The target is a type II toxin-antitoxin system HicB family antitoxin from a Chloroflexota bacterium: MRYTIVLEPEEDEVGGYAVSVPALPGCFSQGRTVDEALAHIREAIALHVGALRRDGERFPPDVTPIVAAVEVEPAEPQPVDATLFVDLDADEVPAGSLPG

The starting design is a 67-residue minibinder: SERYERYFEKYSKTKRGAIIIFYVILRDTGSVEEALRIMEEGSKKYGPEALRYALEYLDEVVDFVRR

Modelled complex:
């Protein structure tokens, strides 16, 4: 059987890679290198699938994520009129006012 | 320990997530006793599921690690 995996660099002091399986929620591992992470996720997949079999559940089909990029412009902060802002926050910017 | 906290926060509410957390910790520590202690600590903060499923699947996970 074949399952797509996703590797992400760990950002903590330990480093390495976190790895997850889109088709198998809760199936994850990690490794100090890509090769170690791949070895560890193979083991985690085998355990996850073994537990599915024990429970009489069907093996999920693979899920292949689509990776894409979009360009965005950051939302501009609400303009602040320095002359009038002293009055209050409630009058000009009601429920939608979320200063950054 | 900070990694383990993230695992419990993200995965500990499901049977499969709890089983994998236990497996990862058991592989890291090499000790069933220590791994269960860590599962118990995680269950104090994130709910009883992690320890419960670790105990329920104890033999399966231990046998798997021994392969």
């Amino acid at each position: 059987m074949r399952y797509t995996i996703v590797l992400e660099p760990e950002e903590d002091e330990v480093g390495g890679y976190a790895v997850s399986v889109p088709a198998l929620p809760g199936c994850f591992s990690q490794g100090r290198t890509v090769d170690e992470a791949l070895a560890h996720i193979r083991e985690a997949i085998a355990l996850h699938v073994g537990a599915l079999r024990r429970d009489g559940e069907r093996f999920p089909p693979d899920v292949t994520p689509i990776v894409a990029a979009v360009e965005v412009e950051p939302a501009e902060p609400q303009p602040v009129d320095a002359t009038l802002f002293v009055d209050l926050d409630a009058d000009e910017v009601p429920a939608g006012s979320l200063p950054g | 320990s900070e990694r383990y906290e993230r695992y419990f926060e993200k995965y500990s509410k499901t049977k499969r997530g709890a089983i994998i957390i236990f497996y990862v910790i058991l592989r890291d520590t090499g000790s069933v006793e220590e791994a269960l202690r860590i599962m118990e600590e995680g269950s104090k903060k994130y709910g009883p599921e992690a320890l419960r499923y670790a105990l329920e699947y104890l033999d399966e996970v231990v046998d798997f690690v021994r392969r």

The site includes a helical stretch of the target, where nonpolar Ala44, Leu47 and Ala51 lie among charged Glu43, Arg54 and Asp55. A strand adds Phe28, and a loop adds acidic Glu10 and Asp12. All structures and effects on binding here are computed predictions, not measurements. Each mutant is built from and compared with the baseline, the best design so far, and every edit is to the binder.

What happens on changing isoleucine 20 to phenylalanine in helix 2?

Result: The edit is predicted to destabilize the complex greatly and is discarded. Binder Ile20 rests against target Phe28, Ala44 and Leu47, whereas the mutant cannot be placed reliably. The aromatic ring is probably too bulky for this space.

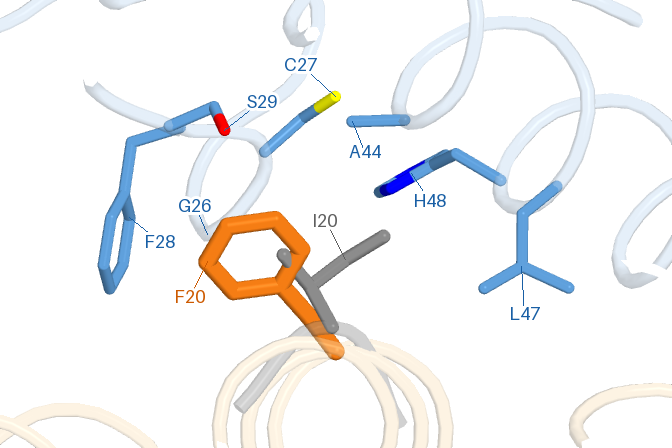
Isoleucine 20 to phenylalanine, with the old side chain gray, the new one orange and target residues, including Phe28, Ala44 and Leu47, blue. The close-ups each come from a single predicted structure, whose polar contacts are dashed; a bond that most other predictions lack is treated as absent in the text.

How does tyrosine 7 to histidine, in helix 1, fare?

Result: Destabilization is predicted, so Tyr7 stays. Either ring meets target Phe28, but binder Tyr23 stops packing against target Glu43. The smaller, more polar histidine may be a poorer partner for Phe28.

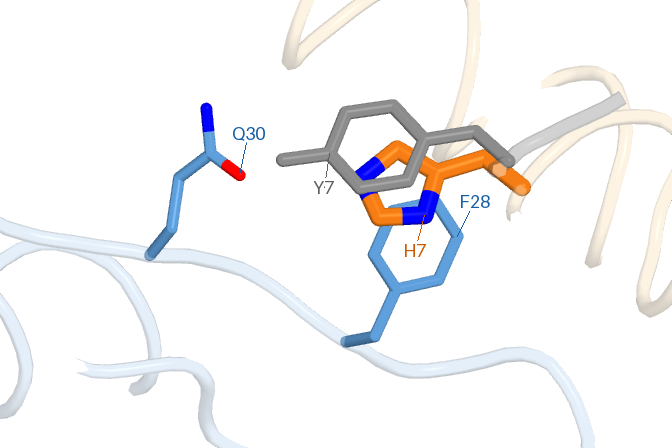
Tyrosine 7 to histidine, beside target Phe28 and Gln30.

What about glycine 47 to asparagine, in a binder loop?

Result: This edit is predicted to stabilize the complex and enters the baseline. Neither residue keeps a steady contact with the target, so the contacts do not explain the gain.

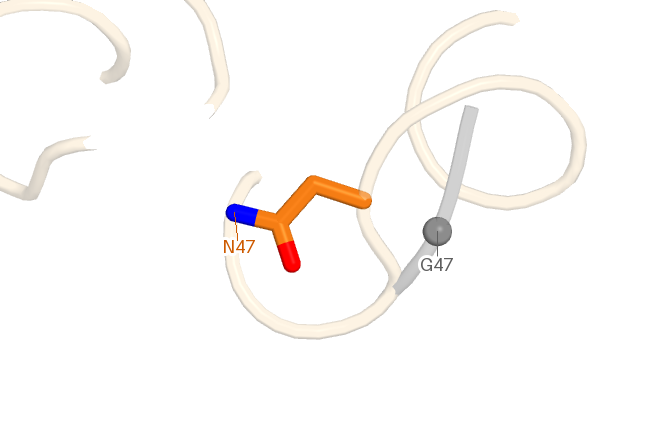
Glycine 47 to asparagine, with no target residue near enough to draw.

What follows from tyrosine 57 to histidine in helix 4?

Result: The complex is predicted to be destabilized, and Tyr57 remains. The tyrosine lies against target Ala51 and Arg54 and hydrogen-bonds to Asp55. Histidine only grazes Arg54, and binder Arg16 loses contact with Ala51. The smaller ring seems unable to cover this patch.

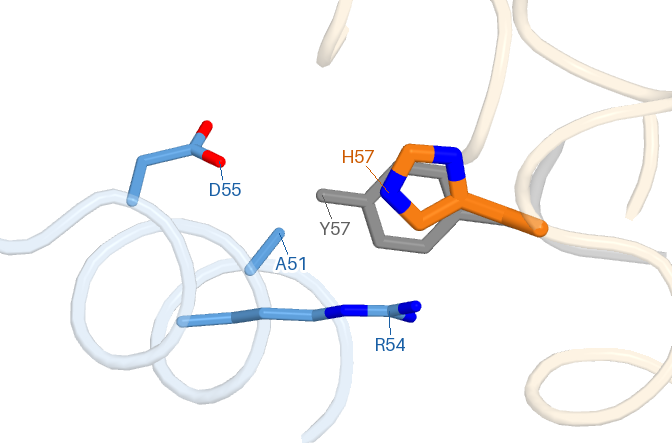
Tyrosine 57 to histidine, with target Ala51, Arg54 and Asp55.

What if lysine 44 to arginine, in helix 3, accompanies glutamate 60 to aspartate, in helix 4?

Result: Predicted stability is about the same, and neither edit is kept. Both preserve charge. Binder position 44 has no lasting target contact either way, and the shorter Asp60 still forms the salt bridge to target Arg54.

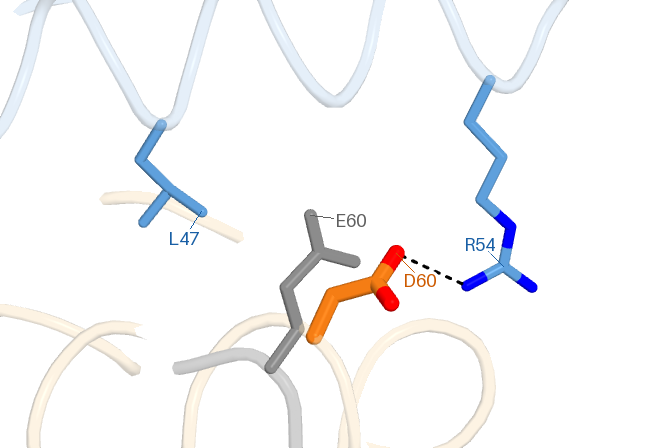
Glutamate 60 to aspartate, near target Leu47 and Arg54.

How does arginine 16 to tyrosine, in helix 2, fare together with glutamate 60 to aspartate?

Result: The pair is predicted to stabilize the complex, and both edits are carried forward. Binder Arg16 touches target His48, Ala51 and Leu52 and forms salt bridges with Asp55 and Glu57. Tyr16 keeps that packing and trades the bridges for packing and a hydrogen bond with Asp55. Binder Ile20 gains contact with His48, while Asp60 still pairs with target Arg54. A ring may suit this partly nonpolar surface, though this mutant alone cannot separate the edits.

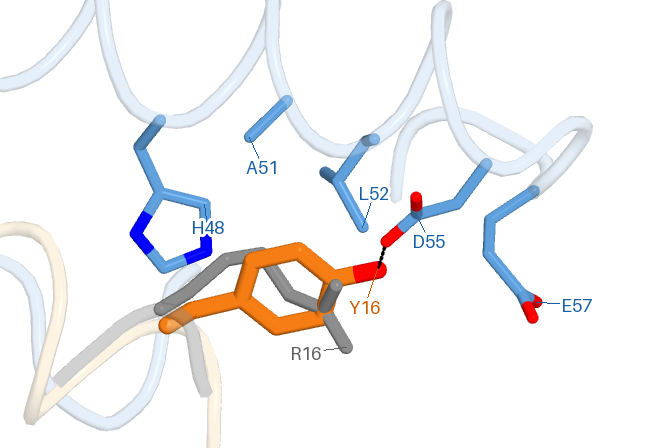
Arginine 16 to tyrosine, with target His48, Ala51, Leu52, Asp55 and Glu57.

What does phenylalanine 64 to isoleucine do in helix 4?

Result: Stabilization is predicted, and Ile64 joins the baseline. It retains contact with target Glu43 and Leu47 but gives up Ala46. Binder Tyr23 gains a hydrogen bond to the backbone of target His40, while binder Arg27 loses its bond to target Ser29. The smaller side chain may let the helices settle together better.

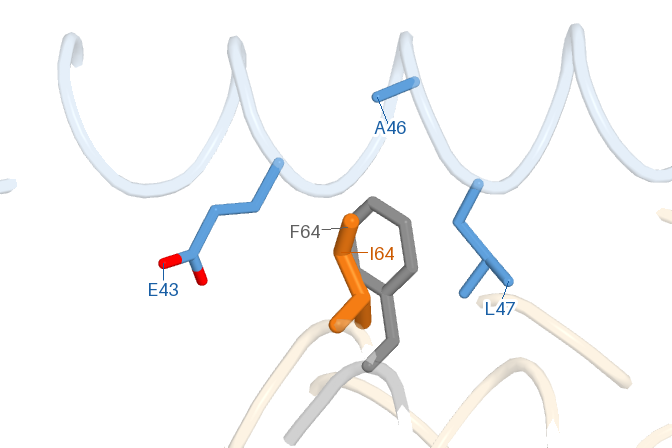
Phenylalanine 64 to isoleucine, beside target Glu43, Ala46 and Leu47.

What comes of combining lysine 15 to glutamine, in helix 2, with aspartate 60 to arginine?

Result: A large destabilization is predicted, and both edits are dropped. Binder Lys15 and Asp60 form salt bridges with target Asp55 and Arg54, respectively, but the mutant has no dependable bound arrangement. Removing these charge pairs and setting arginine near Arg54 could explain the loss, although neither edit is isolated.

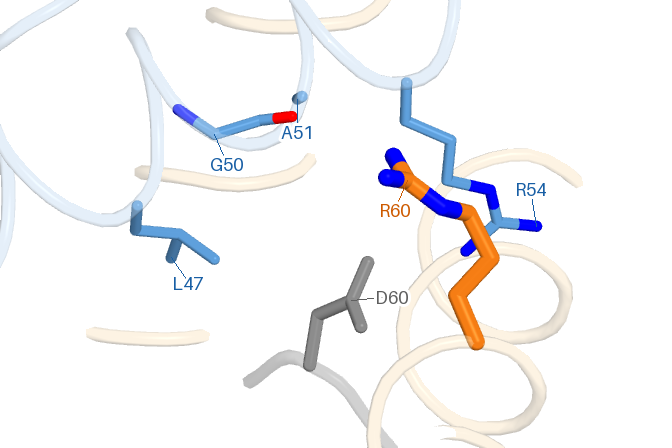
Aspartate 60 to arginine, overlaid on the baseline's pose near target Leu47 and Arg54.

How does the complex respond to arginine 3 to asparagine in helix 1?

Result: Its predicted stability hardly moves, and Arg3 stays. The arginine touches target Glu10 and Val14, pairs with Asp12 and hydrogen-bonds to the Gly15 backbone, while asparagine makes no steady contact. Binder Arg6 also loses its bridge to Asp12, and binder Arg27 gains a hydrogen bond to target His40. The contacts do not readily explain why these losses cost so little.

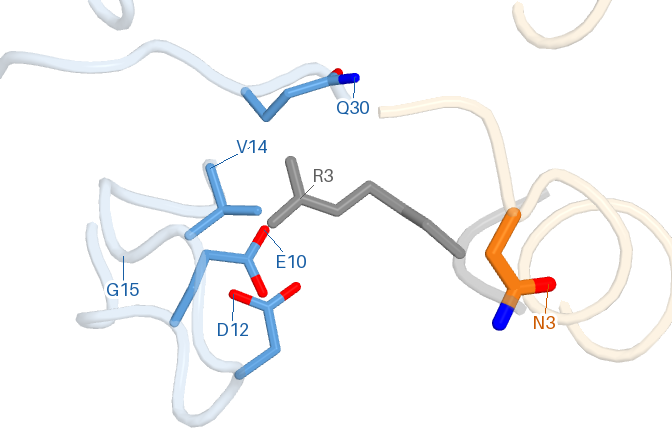
Arginine 3 to asparagine, with target Glu10, Asp12, Val14 and Gly15.

What about tyrosine 11 to tryptophan, also in helix 1?

Result: No clear change is predicted, so the baseline stands. Tryptophan keeps tyrosine's contacts with target Gly26 and Phe28 and reaches Pro25 too. There appears to be room for a larger ring, but little benefit.

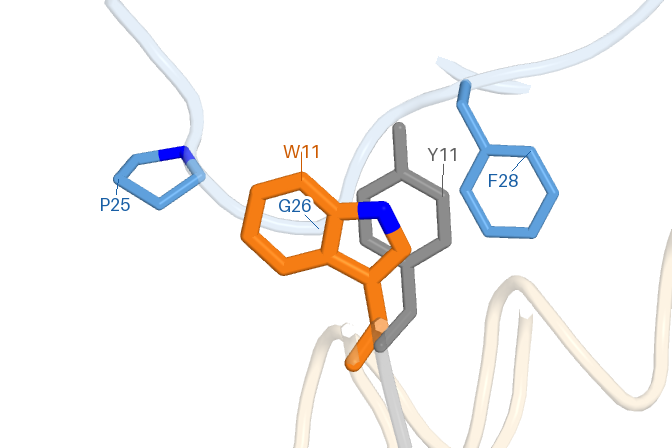
Tyrosine 11 to tryptophan, beside target Pro25, Gly26 and Phe28.

What is the effect of arginine 6 to glutamate in helix 1?

Result: The edit is predicted to destabilize the complex and is set aside. Salt bridges to target Glu10 and Asp12 vanish, and binder Arg3 loses its hold on target Glu10, Val14 and Gly15. The acidic loop probably repels the new negative charge.

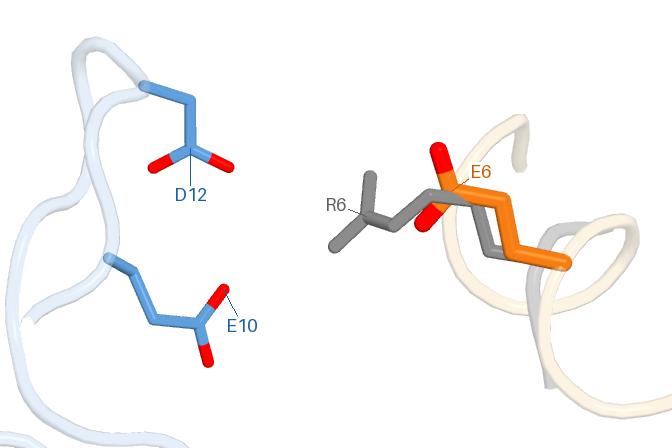
Arginine 6 to glutamate, with target Glu10 and Asp12.

What happens on reverting aspartate 60 to glutamate?

Result: Predicted stability is essentially unchanged, and Asp60 remains. Either acid pairs with target Arg54. Binder Glu56 gains a bridge to Arg54 but nears the like-charged target Asp55, and binder Ile64 loses contact with target Leu47. This tie suggests that Tyr16 supplies the gain in the earlier pair.

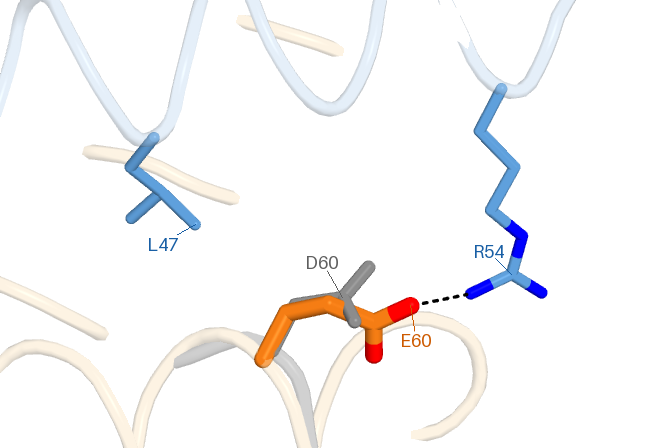
Aspartate 60 to glutamate, near target Leu47 and Arg54.

What if tyrosine 23 to asparagine, in helix 2, comes with aspartate 60 to glutamate?

Result: Together they are predicted to destabilize the complex severely, and neither is kept. Binder Tyr23 lies against target Glu43, Ala44 and Leu47 and hydrogen-bonds to Glu43 and the His40 backbone. No trustworthy placement emerges for the mutant. Since Glu60 alone changes little, the likely cause is asparagine, which lacks tyrosine's reach and broad face.

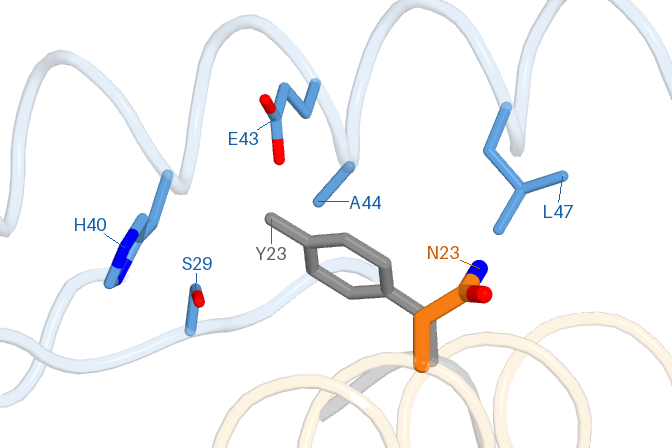
Tyrosine 23 to asparagine, overlaid on the baseline's pose with target His40, Glu43, Ala44 and Leu47.

How does isoleucine 20 to valine, in helix 2, fare?

Result: The prediction is about level with the baseline, which keeps Ile20. Valine still touches target Cys27 and Phe28 but no longer reaches Ala44 or Leu47. This position apparently tolerates slight trimming far better than phenylalanine's added bulk.

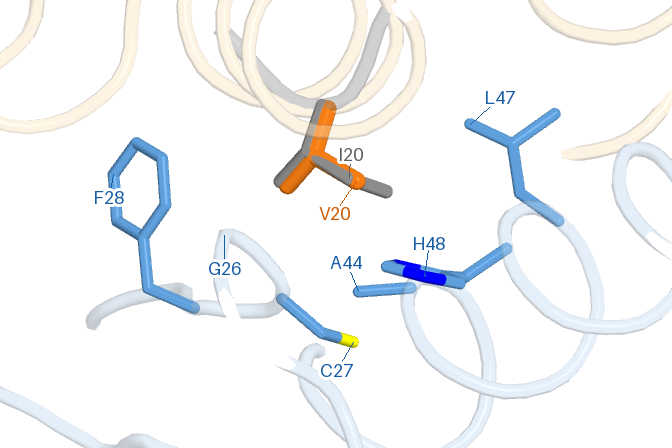
Isoleucine 20 to valine, among target Cys27, Phe28, Ala44 and Leu47.

What does tyrosine 11 to leucine do in helix 1?

Result: It is predicted to destabilize the complex, so Tyr11 stays. Leucine meets target Phe28 but misses Gly26, and binder Arg3 and Arg6 both lose contact with target Glu10. Because tryptophan is tolerated, a broad aromatic face seems to matter here.

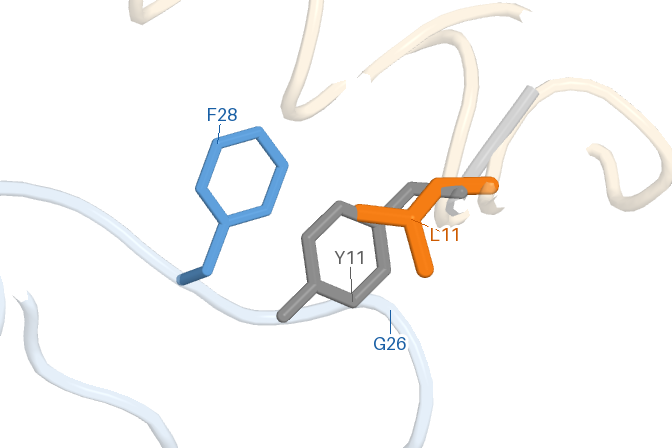
Tyrosine 11 to leucine, beside target Gly26 and Phe28.

What follows from tyrosine 57 to phenylalanine in helix 4?

Result: Little difference in stability is predicted, and Tyr57 is retained. Phenylalanine preserves the packing against target Ala51 and Arg54 without the hydrogen bond to Asp55, while binder Glu56 comes close to that like charge. Taken with the histidine mutant, this suggests that the six-membered ring matters more than the hydroxyl.

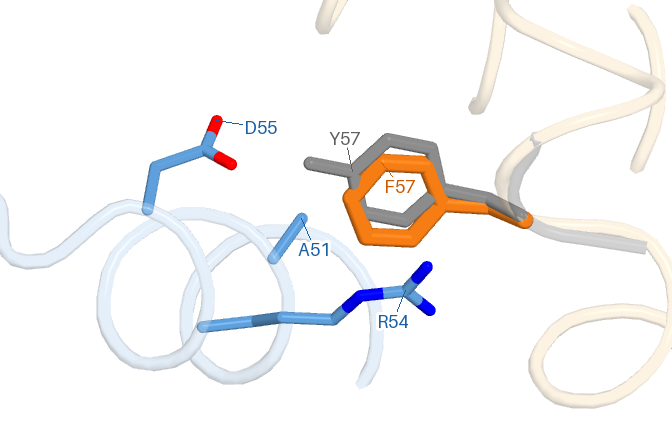
Tyrosine 57 to phenylalanine, with target Ala51, Arg54 and Asp55.

The best design overall carries arginine 16 to tyrosine, glycine 47 to asparagine, glutamate 60 to aspartate and phenylalanine 64 to isoleucine. Together these are predicted to stabilize the complex greatly relative to the start, with a confidently modelled interface.

Its sequence is: SERYERYFEKYSKTKYGAIIIFYVILRDTGSVEEALRIMEEGSKKYNPEALRYALEYLDDVVDIVRR

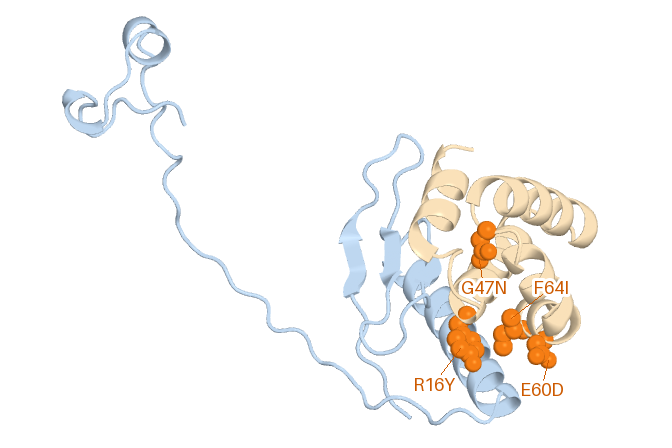
The final complex, with the target pale blue, the binder pale orange and side chains that differ from the start as orange spheres.

The predictions favor a nonpolar core over target Phe28 and Leu47, supplied by binder Tyr7, Tyr11, Ile19, Ile20, Ile21, Tyr23, Val24, Val61 and Ile64. On the binder, they favor isoleucine or valine at 20, isoleucine over phenylalanine at 64, a large aromatic at 11, tyrosine or phenylalanine at 57, and tyrosine at 7, 23 and probably 16. Loop residue Asn47 is also preferred, for no evident reason.

Around that core, they favor complementary charges: binder Arg6 facing target Glu10 and Asp12, and probably binder Lys15 facing target Asp55 and either acid at 60 facing target Arg54. They argue against a bulky ring at binder position 20, histidine at 7 or 57, leucine at 11, a short polar residue at 23, an acid at 6, and neutralizing 15 while making 60 positive.